The target is a carrier domain-containing protein from Streptomyces.

Target sequence: MNEINSVEDLCALIQSRITWARGEEPQTLAPDTPLLESGLLDSLAIMEIVAALDKQAGVELPETEIVAANFRTPLALWAVVQAAPRGAQA

Starting nanobody, numbered sequentially along the chain: QVQLVESGGGLVQAGGSLRLSCAASGFTSGIGTPAWFRRAPGKEREFVAAIDWESGRTYYADSVKGRFTISRDHAKNTVSLQMNSLRPEDTAVYYCAALRLGATSTSSDEPSLYWGQGTRVTVSA

Predicted starting complex, target first:
């Protein structure tokens, strides 16, 4: 079971792609944690998350959904992940 | 208006090298995070590599790490992908993409991700 089955699973995936400052403890993310406004995510981290969803979770986000609004919080991204075809195809 | 134009695709024998280039135009404040994706016939989209335009930090898919190098040239406004030790499974259409986000999120309909039309790479056994 390497799929993303909950918003908590998605929080863990997002946390793993954030670059934490040296000496800083990684922040546990909540579904409503601001990701862009807080500076936790940048566009490189977003590309890493997209790659992880593609390869590890089998979720190919539609290209039109790879936008800032959908990465504002884990919950916003979760809504898109739930709408994406599972077991992704082209 | 924003454009990404790929070049450098072609036919190459396994073990060979090829360099892809992506020319960017119409970006008023920088490219953001350029990336390469690929799609092989009958396969799903696969991320290949990304580079942060400002810092030069890179990220590579495990399947290409150590063989491919992404780079940027601020003077030419280009992003390149040097592909070494090519394998038949690297055969795909390679797409240049660029993701641009501000420090604050926007809810506008403006696209954050831009795509080129692709360049074909064929690696013969």
């Amino acid at each position: 079971m390497n799929e993303i089955n909950s918003v908590e699973d998605l929080c863990a995936l997002i946390q793993s792609r954030i670059t934490w400052a040296r000496g800083e403890e990684p922040q546990t993310l909540a579904p409503d944690t601001p990701l862009l406004e807080s500076g936790l995510l940048d566009s490189l981290a977003i590309m890493e998350i997209v790659a992880a969803l593609d390869k590890q979770a089998g979720v190919e986000l539609p290209e039109t959904e790879i936008v800032a609004a959908n990465f504002r919080t884990p919950l916003a991204l979760w809504a898109v992940v739930q709408a994406a075809p599972r077991g992704a195809q082209a | 208006q924003v454009q990404l134009v790929e070049s450098g695709g072609g036919l190459v024998q396994a073990g060979g090298s090829l360099r892809l280039s992506c020319a960017a135009s119409g970006f008023t404040s920088g490219i953001g995070t350029p990336a390469w994706f690929r799609r092989a016939p009958g396969k799903e989209r696969e991320f290949v590599a990304a580079i942060d335009w400002e810092s030069g930090r890179t990220y590579y898919a495990d399947s290409v790490k150590g063989r491919f190098t992404i780079s940027r040239d601020h003077a030419k406004n280009t992003v390149s992908l040097q592909m070494n030790s090519l394998r038949p499974e690297d055969t795909a259409v390679y797409y240049c993409a660029a993701l641009r986000l501000g420090a604050t999120s926007t809810s506008s309909d403006e696209p954050s991700l831009y795509w080129g039309q692709g360049t074909r790479v064929t690696v013969s056994a």

All structures and outcomes described here are computational predictions, and binding has not been measured.

## Mutant 1: P111I

P111I, in CDR3, is predicted to bind better than the starting nanobody. Pro111 makes no consistent contact with the target, whereas Ile111 settles against target Ile46, Ile66, Val67, Ala68 and Phe71. These helix and loop residues form a hydrophobic patch, and covering it with a branched aliphatic side chain probably accounts for the gain. This mutant becomes the template, the design on which new mutations are made and against which they are judged.

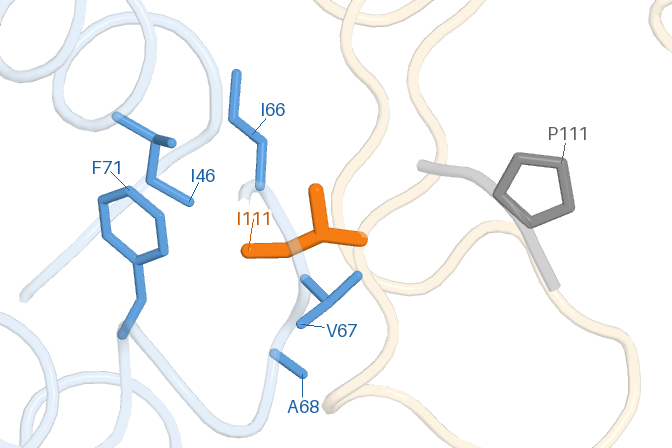
P111I beside target Ile46, Ile66, Val67, Ala68 and Phe71, with the previous binder superposed on the new pose, the old side chain gray, the new one orange and target residues blue. Here and below, any dashes link polar atoms that lie close in one sampled model; the description keeps to bonds found in a majority of the models.

## Mutant 2: L101Q

With L101Q in CDR3, the nanobody is predicted to bind worse. Leu101 lies against target Asp42 and Ile46, and glutamine exchanges these contacts for a hydrogen bond to the backbone of target Ser43. Elsewhere, binder Leu113 gains contact with target Glu63, while binder Trp115 loses its hydrogen bond to that residue. The new polar interaction apparently does not repay the loss of nonpolar packing, so the template keeps Leu101.

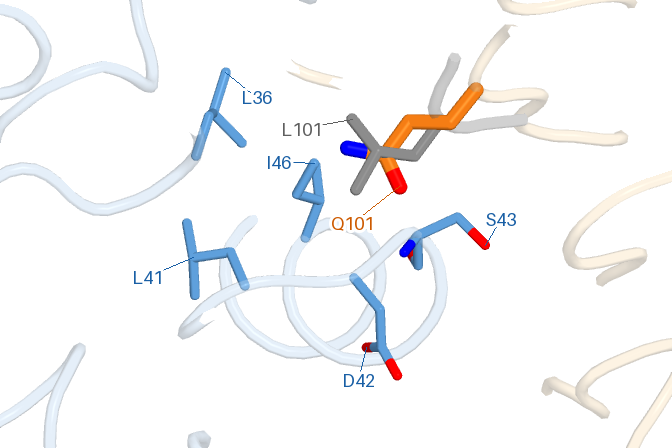
L101Q with target Leu36, Leu41, Asp42, Ser43 and Ile46.

## Mutant 3: A50Y+Y59K

The CDR2 double mutant A50Y+Y59K is predicted to bind much worse than the template. Ala50 only grazes target Leu44 and Met47, while the larger Tyr50 presses against Leu44. Lys59 replaces the packing of Tyr59 on target Glu48 with a salt bridge, and binder Arg45 loses its backbone hydrogen bond to target Glu60. A bulky ring at position 50 may crowd the target helix, but the effects of the two mutations cannot be separated here. Neither is retained.

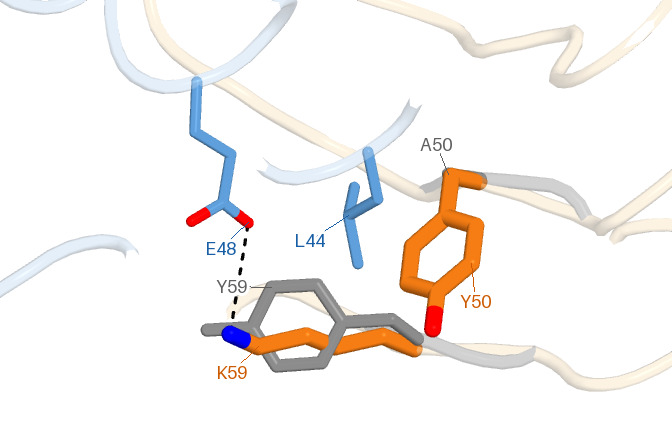
A50Y+Y59K near target Leu44 and Glu48, with the previous binder superposed on the new pose.

## Mutant 4: L113H

Predicted binding is also much worse for the CDR3 mutation L113H. Leu113 rests on Ile66 in a target loop. Histidine keeps that contact, reaches target Glu63 and hydrogen-bonds to its backbone, but the backbone hydrogen bond between binder Arg45 and target Glu60 disappears. Partly burying a polar imidazole beside an isoleucine may cost more than the added contacts return. The template is unchanged.

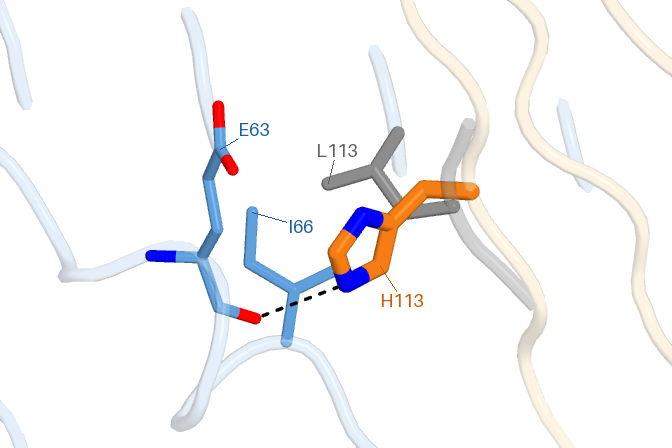
L113H with target Glu63 and Ile66.

## Mutant 5: Y59R

Y59R, in CDR2, is predicted to bind about as well as the template. Like tyrosine, arginine lies along target Glu48, and it adds a salt bridge to that residue and contact with target Leu44. Binder Asp109 also comes to rest against target Leu36. These additions bring no clear benefit, perhaps because pairing charges requires both to shed water. Tyr59 stays.

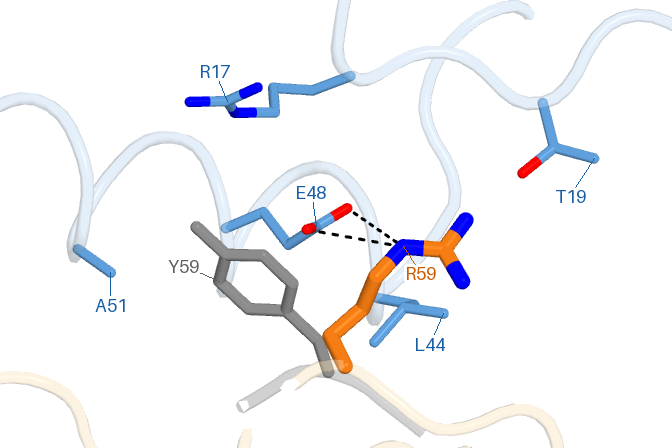
Y59R among target Arg17, Thr19, Leu44, Glu48 and Ala51.

## Mutant 6: S55G+L113F

The combination S55G+L113F is predicted to bind better. Position 55, in CDR2, has no persistent target contact as either serine or glycine. In CDR3, Phe113 preserves the contact that leucine makes with target Ile66 and extends to target Met47. A larger nonpolar side chain spanning loop and helix is the likelier source of the gain, although this mutant alone cannot establish that. Both mutations enter the template.

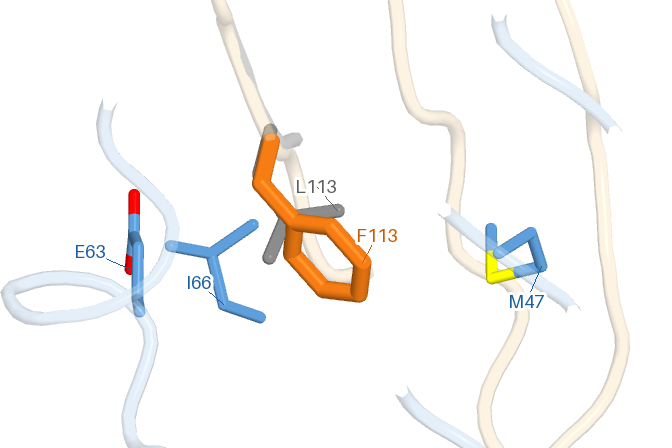
L113F with target Met47, Glu63 and Ile66.

## Mutant 7: D109P

D109P, in CDR3, leaves predicted binding essentially unchanged. Asp109 just brushes target Ala68, whereas proline sits against target Leu36 and Glu37. These new contacts may be too peripheral to matter, and the mutation is not carried forward.

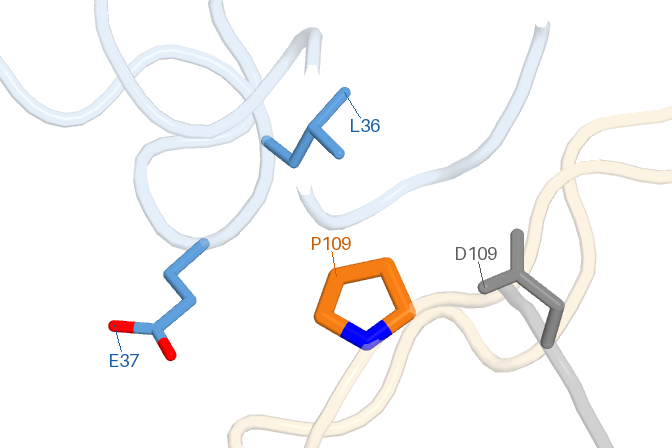
D109P beside target Leu36 and Glu37, with the previous binder superposed on the new pose.

## Mutant 8: A98Y

The CDR3 mutant A98Y is predicted to bind much like the template. Ala98 has only a marginal contact with target Met47, and tyrosine finds no stable partner on the target. The ring probably points away from the interface, which would explain why so large a change in size is tolerated. Ala98 is kept.

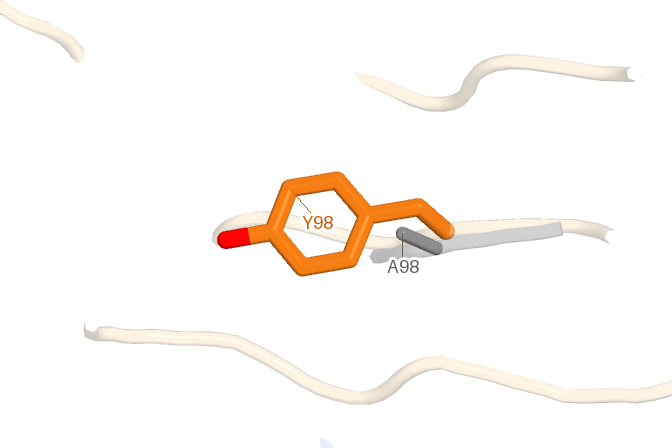
A98Y, with no target residue near enough to be shown.

## Mutant 9: I111W

Introducing I111W into CDR3 gives a nanobody predicted to bind much worse. Both side chains touch target Leu36, Ile46, Ile66, Val67, Ala68 and Phe71, so the partners of this position do not explain the loss. However, binder Leu99 no longer contacts target Met47. This suggests that the indole is too large for the patch and disturbs the seating of the rest of CDR3. Ile111 remains in the template.

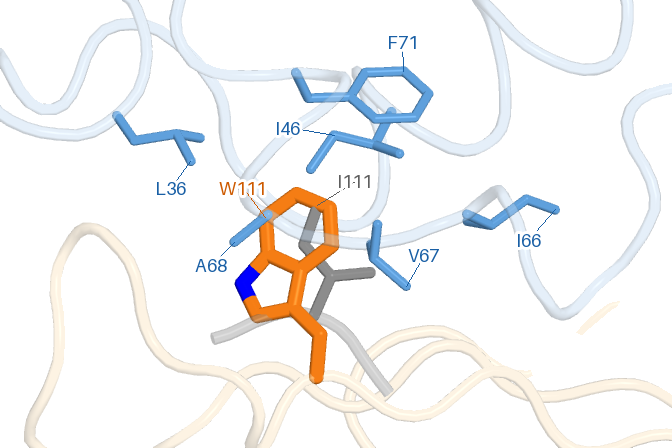
I111W among target Leu36, Ile46, Ile66, Val67, Ala68 and Phe71.

## Mutant 10: T33I+T104S

T33I+T104S is predicted to bind far worse than the template. In CDR1, Thr33 hydrogen-bonds to target Ser43 and the backbone of target Leu44, and it fits against both residues and Met47. Isoleucine, which has no hydroxyl, retains only the packing against Ser43 and Leu44. Position 104, in CDR3, has no lasting target contact before or after mutation.

Other parts of the interface also change. Binder Arg57 loses its hydrogen bond to target Thr19 and its contact with Leu44, while binder Arg45 gains packing against target Asp54 but loses its backbone hydrogen bond to Glu60. Removal of the Thr33 hydroxyl is a plausible cause, though this pair does not isolate it. Both mutations are dropped.

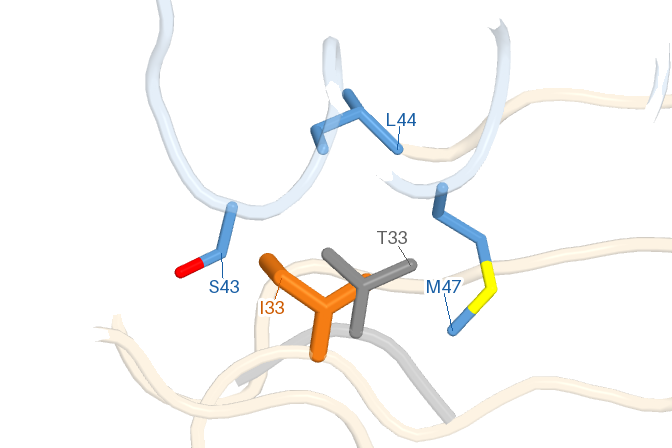
T33I with target Ser43, Leu44 and Met47.

## Mutant 11: T104S

On its own, T104S makes no appreciable difference to predicted binding. Neither threonine nor serine engages the target consistently from this CDR3 position. The result points to T33I as the damaging mutation in the preceding pair and supports a role for the hydrogen bonds of binder Thr33. The template keeps Thr104.

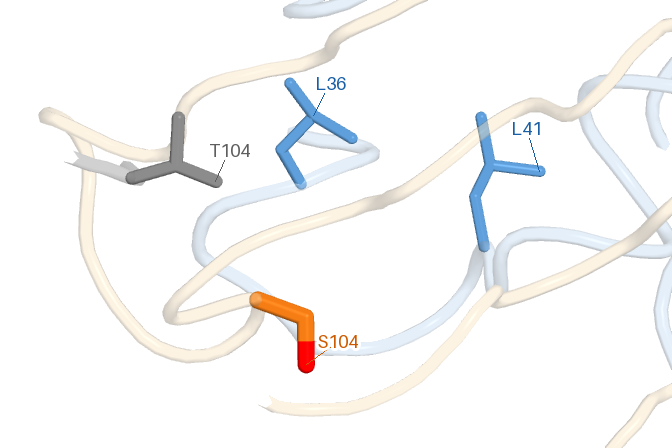
T104S with target Leu36 and Leu41, the previous binder being superposed on the new pose.

## Mutant 12: L101H

The L101H mutant is predicted to bind worse. In the current template, Leu101 of CDR3 contacts target Asp42, Ser43 and Ile46. Histidine keeps Ser43 and Ile46 and trades Asp42 for target Leu36. Since both glutamine and histidine fall short of leucine, a nonpolar side chain appears to suit the surface around target Ile46 better than a polar one. Leu101 is retained.

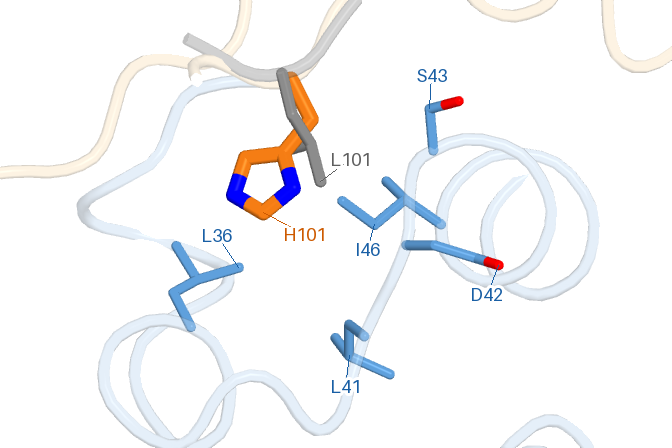
L101H with target Leu36, Leu41, Asp42, Ser43 and Ile46.

## Mutant 13: F113L

The CDR3 reversion F113L is predicted to bind worse than the template. Leucine still meets target Ile66 but no longer reaches Met47, and binder Leu101 loses contact with target Ser43. Because binder Gly55 is present in both designs, this comparison isolates a benefit of phenylalanine, presumably its broader hydrophobic coverage. Phe113 stays.

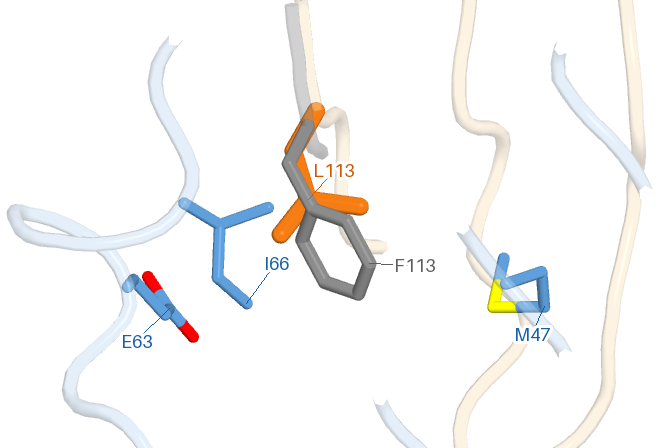
F113L with target Met47, Glu63 and Ile66.

## Mutant 14: Y59H+F113R

For Y59H+F113R, in CDR2 and CDR3, predicted binding is far worse. In the template, Tyr59 lies on target Glu48, and Phe113 covers target Met47 and Ile66. The mutant cannot be placed reliably on the target, so its contacts are unknown. A penalty for putting a charge on the hydrophobic surface opposite position 113 would agree with L113H, but Y59H may also contribute. Neither mutation is adopted.

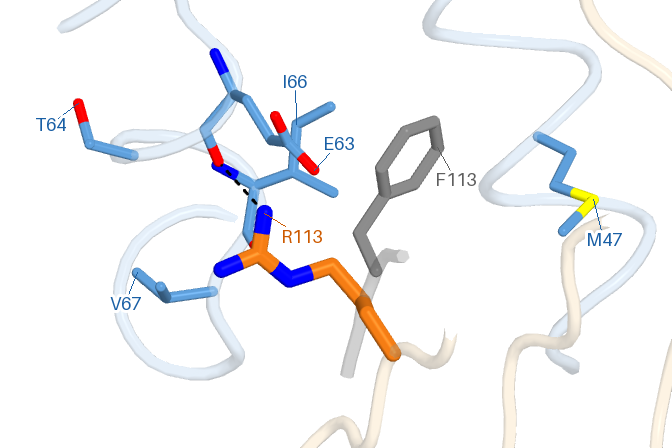
F113R with target Met47, Glu63, Thr64, Ile66 and Val67.

## Mutant 15: D109G

D109G is predicted to bind neither better nor worse. Aspartate skims target Ala68, and glycine makes similarly faint contact with target Ala68 and Arg72. Together with D109P, this suggests that the side chain at this CDR3 position contributes little. The template retains Asp109.

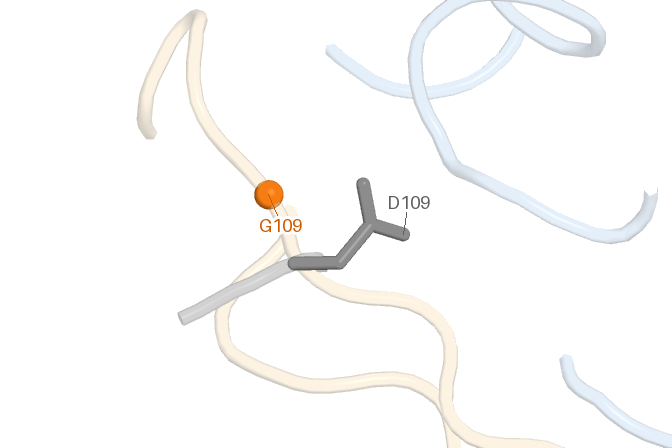
D109G, with the previous binder superposed on the new pose and no target residue near enough to be shown.

## Mutant 16: P34M

With P34M in CDR1, the nanobody is predicted to bind better. Neither proline nor methionine makes sustained contact with the target, so the contacts do not explain the gain. Replacing proline might relax the backbone or improve internal packing between binder Thr33 and Ala35, both of which touch the target, but this is conjecture. The mutation joins the template.

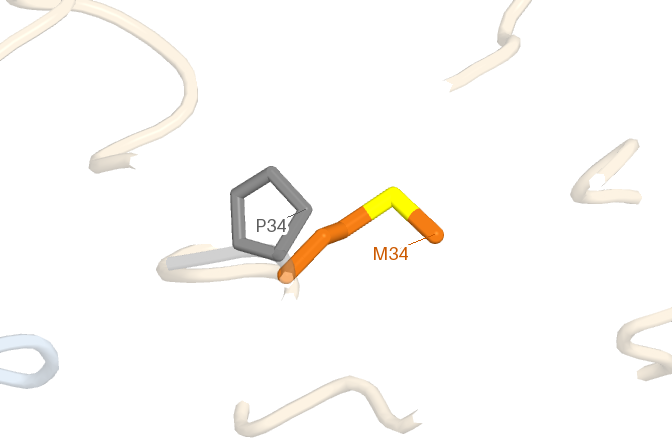
P34M, with no target residue near enough to be shown.

## Final design and interface preferences

The best design overall is P34M+S55G+P111I+L113F. It is predicted to bind much better than the starting nanobody, and its interface is modelled with confidence.

Final sequence: QVQLVESGGGLVQAGGSLRLSCAASGFTSGIGTMAWFRRAPGKEREFVAAIDWEGGRTYYADSVKGRFTISRDHAKNTVSLQMNSLRPEDTAVYYCAALRLGATSTSSDEISFYWGQGTRVTVSA

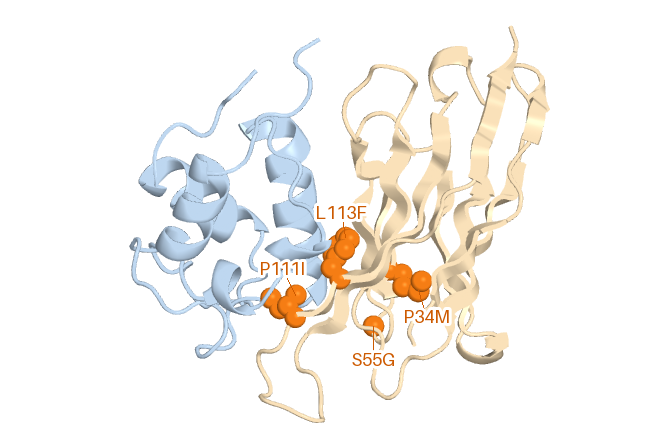
The whole final complex, with the target pale blue, the binder pale orange and the side chains that differ from the starting nanobody as orange spheres.

The predictions favor a nonpolar CDR3 face fitted to the surface around target Ile46, Met47 and Ile66. Binder position 111 does best with isoleucine, which also reaches target Leu36, Val67, Ala68 and Phe71. Position 113 does best with phenylalanine, spanning target Met47, Glu63 and Ile66, and position 101 with leucine. Binder Leu99, Ala35 and Phe37 add packing around target Met47, although these positions are not varied.

Polar contacts border this core. Binder Thr33 appears to need its hydroxyl for hydrogen bonds to target Ser43 and the Leu44 backbone. Binder Tyr59 lies on target Glu48 and hydrogen-bonds to Arg17, with arginine a comparable alternative in an earlier template. The modelled interface also keeps salt bridges from framework Arg39 and Arg45 to target Glu60 and Asp54, respectively, and a hydrogen bond from binder Arg57 to target Thr19, all untested by direct mutation. Away from the contact surface, methionine is favored over proline at binder position 34, while the substitutions at 98, 104 and 109 make little difference.

The predictions disfavor polar side chains at binder positions 101 and 113, the bulk of tryptophan at 111, isoleucine at 33 and the pair A50Y+Y59K. Overall, they favor hydrophobic side chains of the right size, with the existing polar contacts preserved, over additional hydrogen bonds or salt bridges.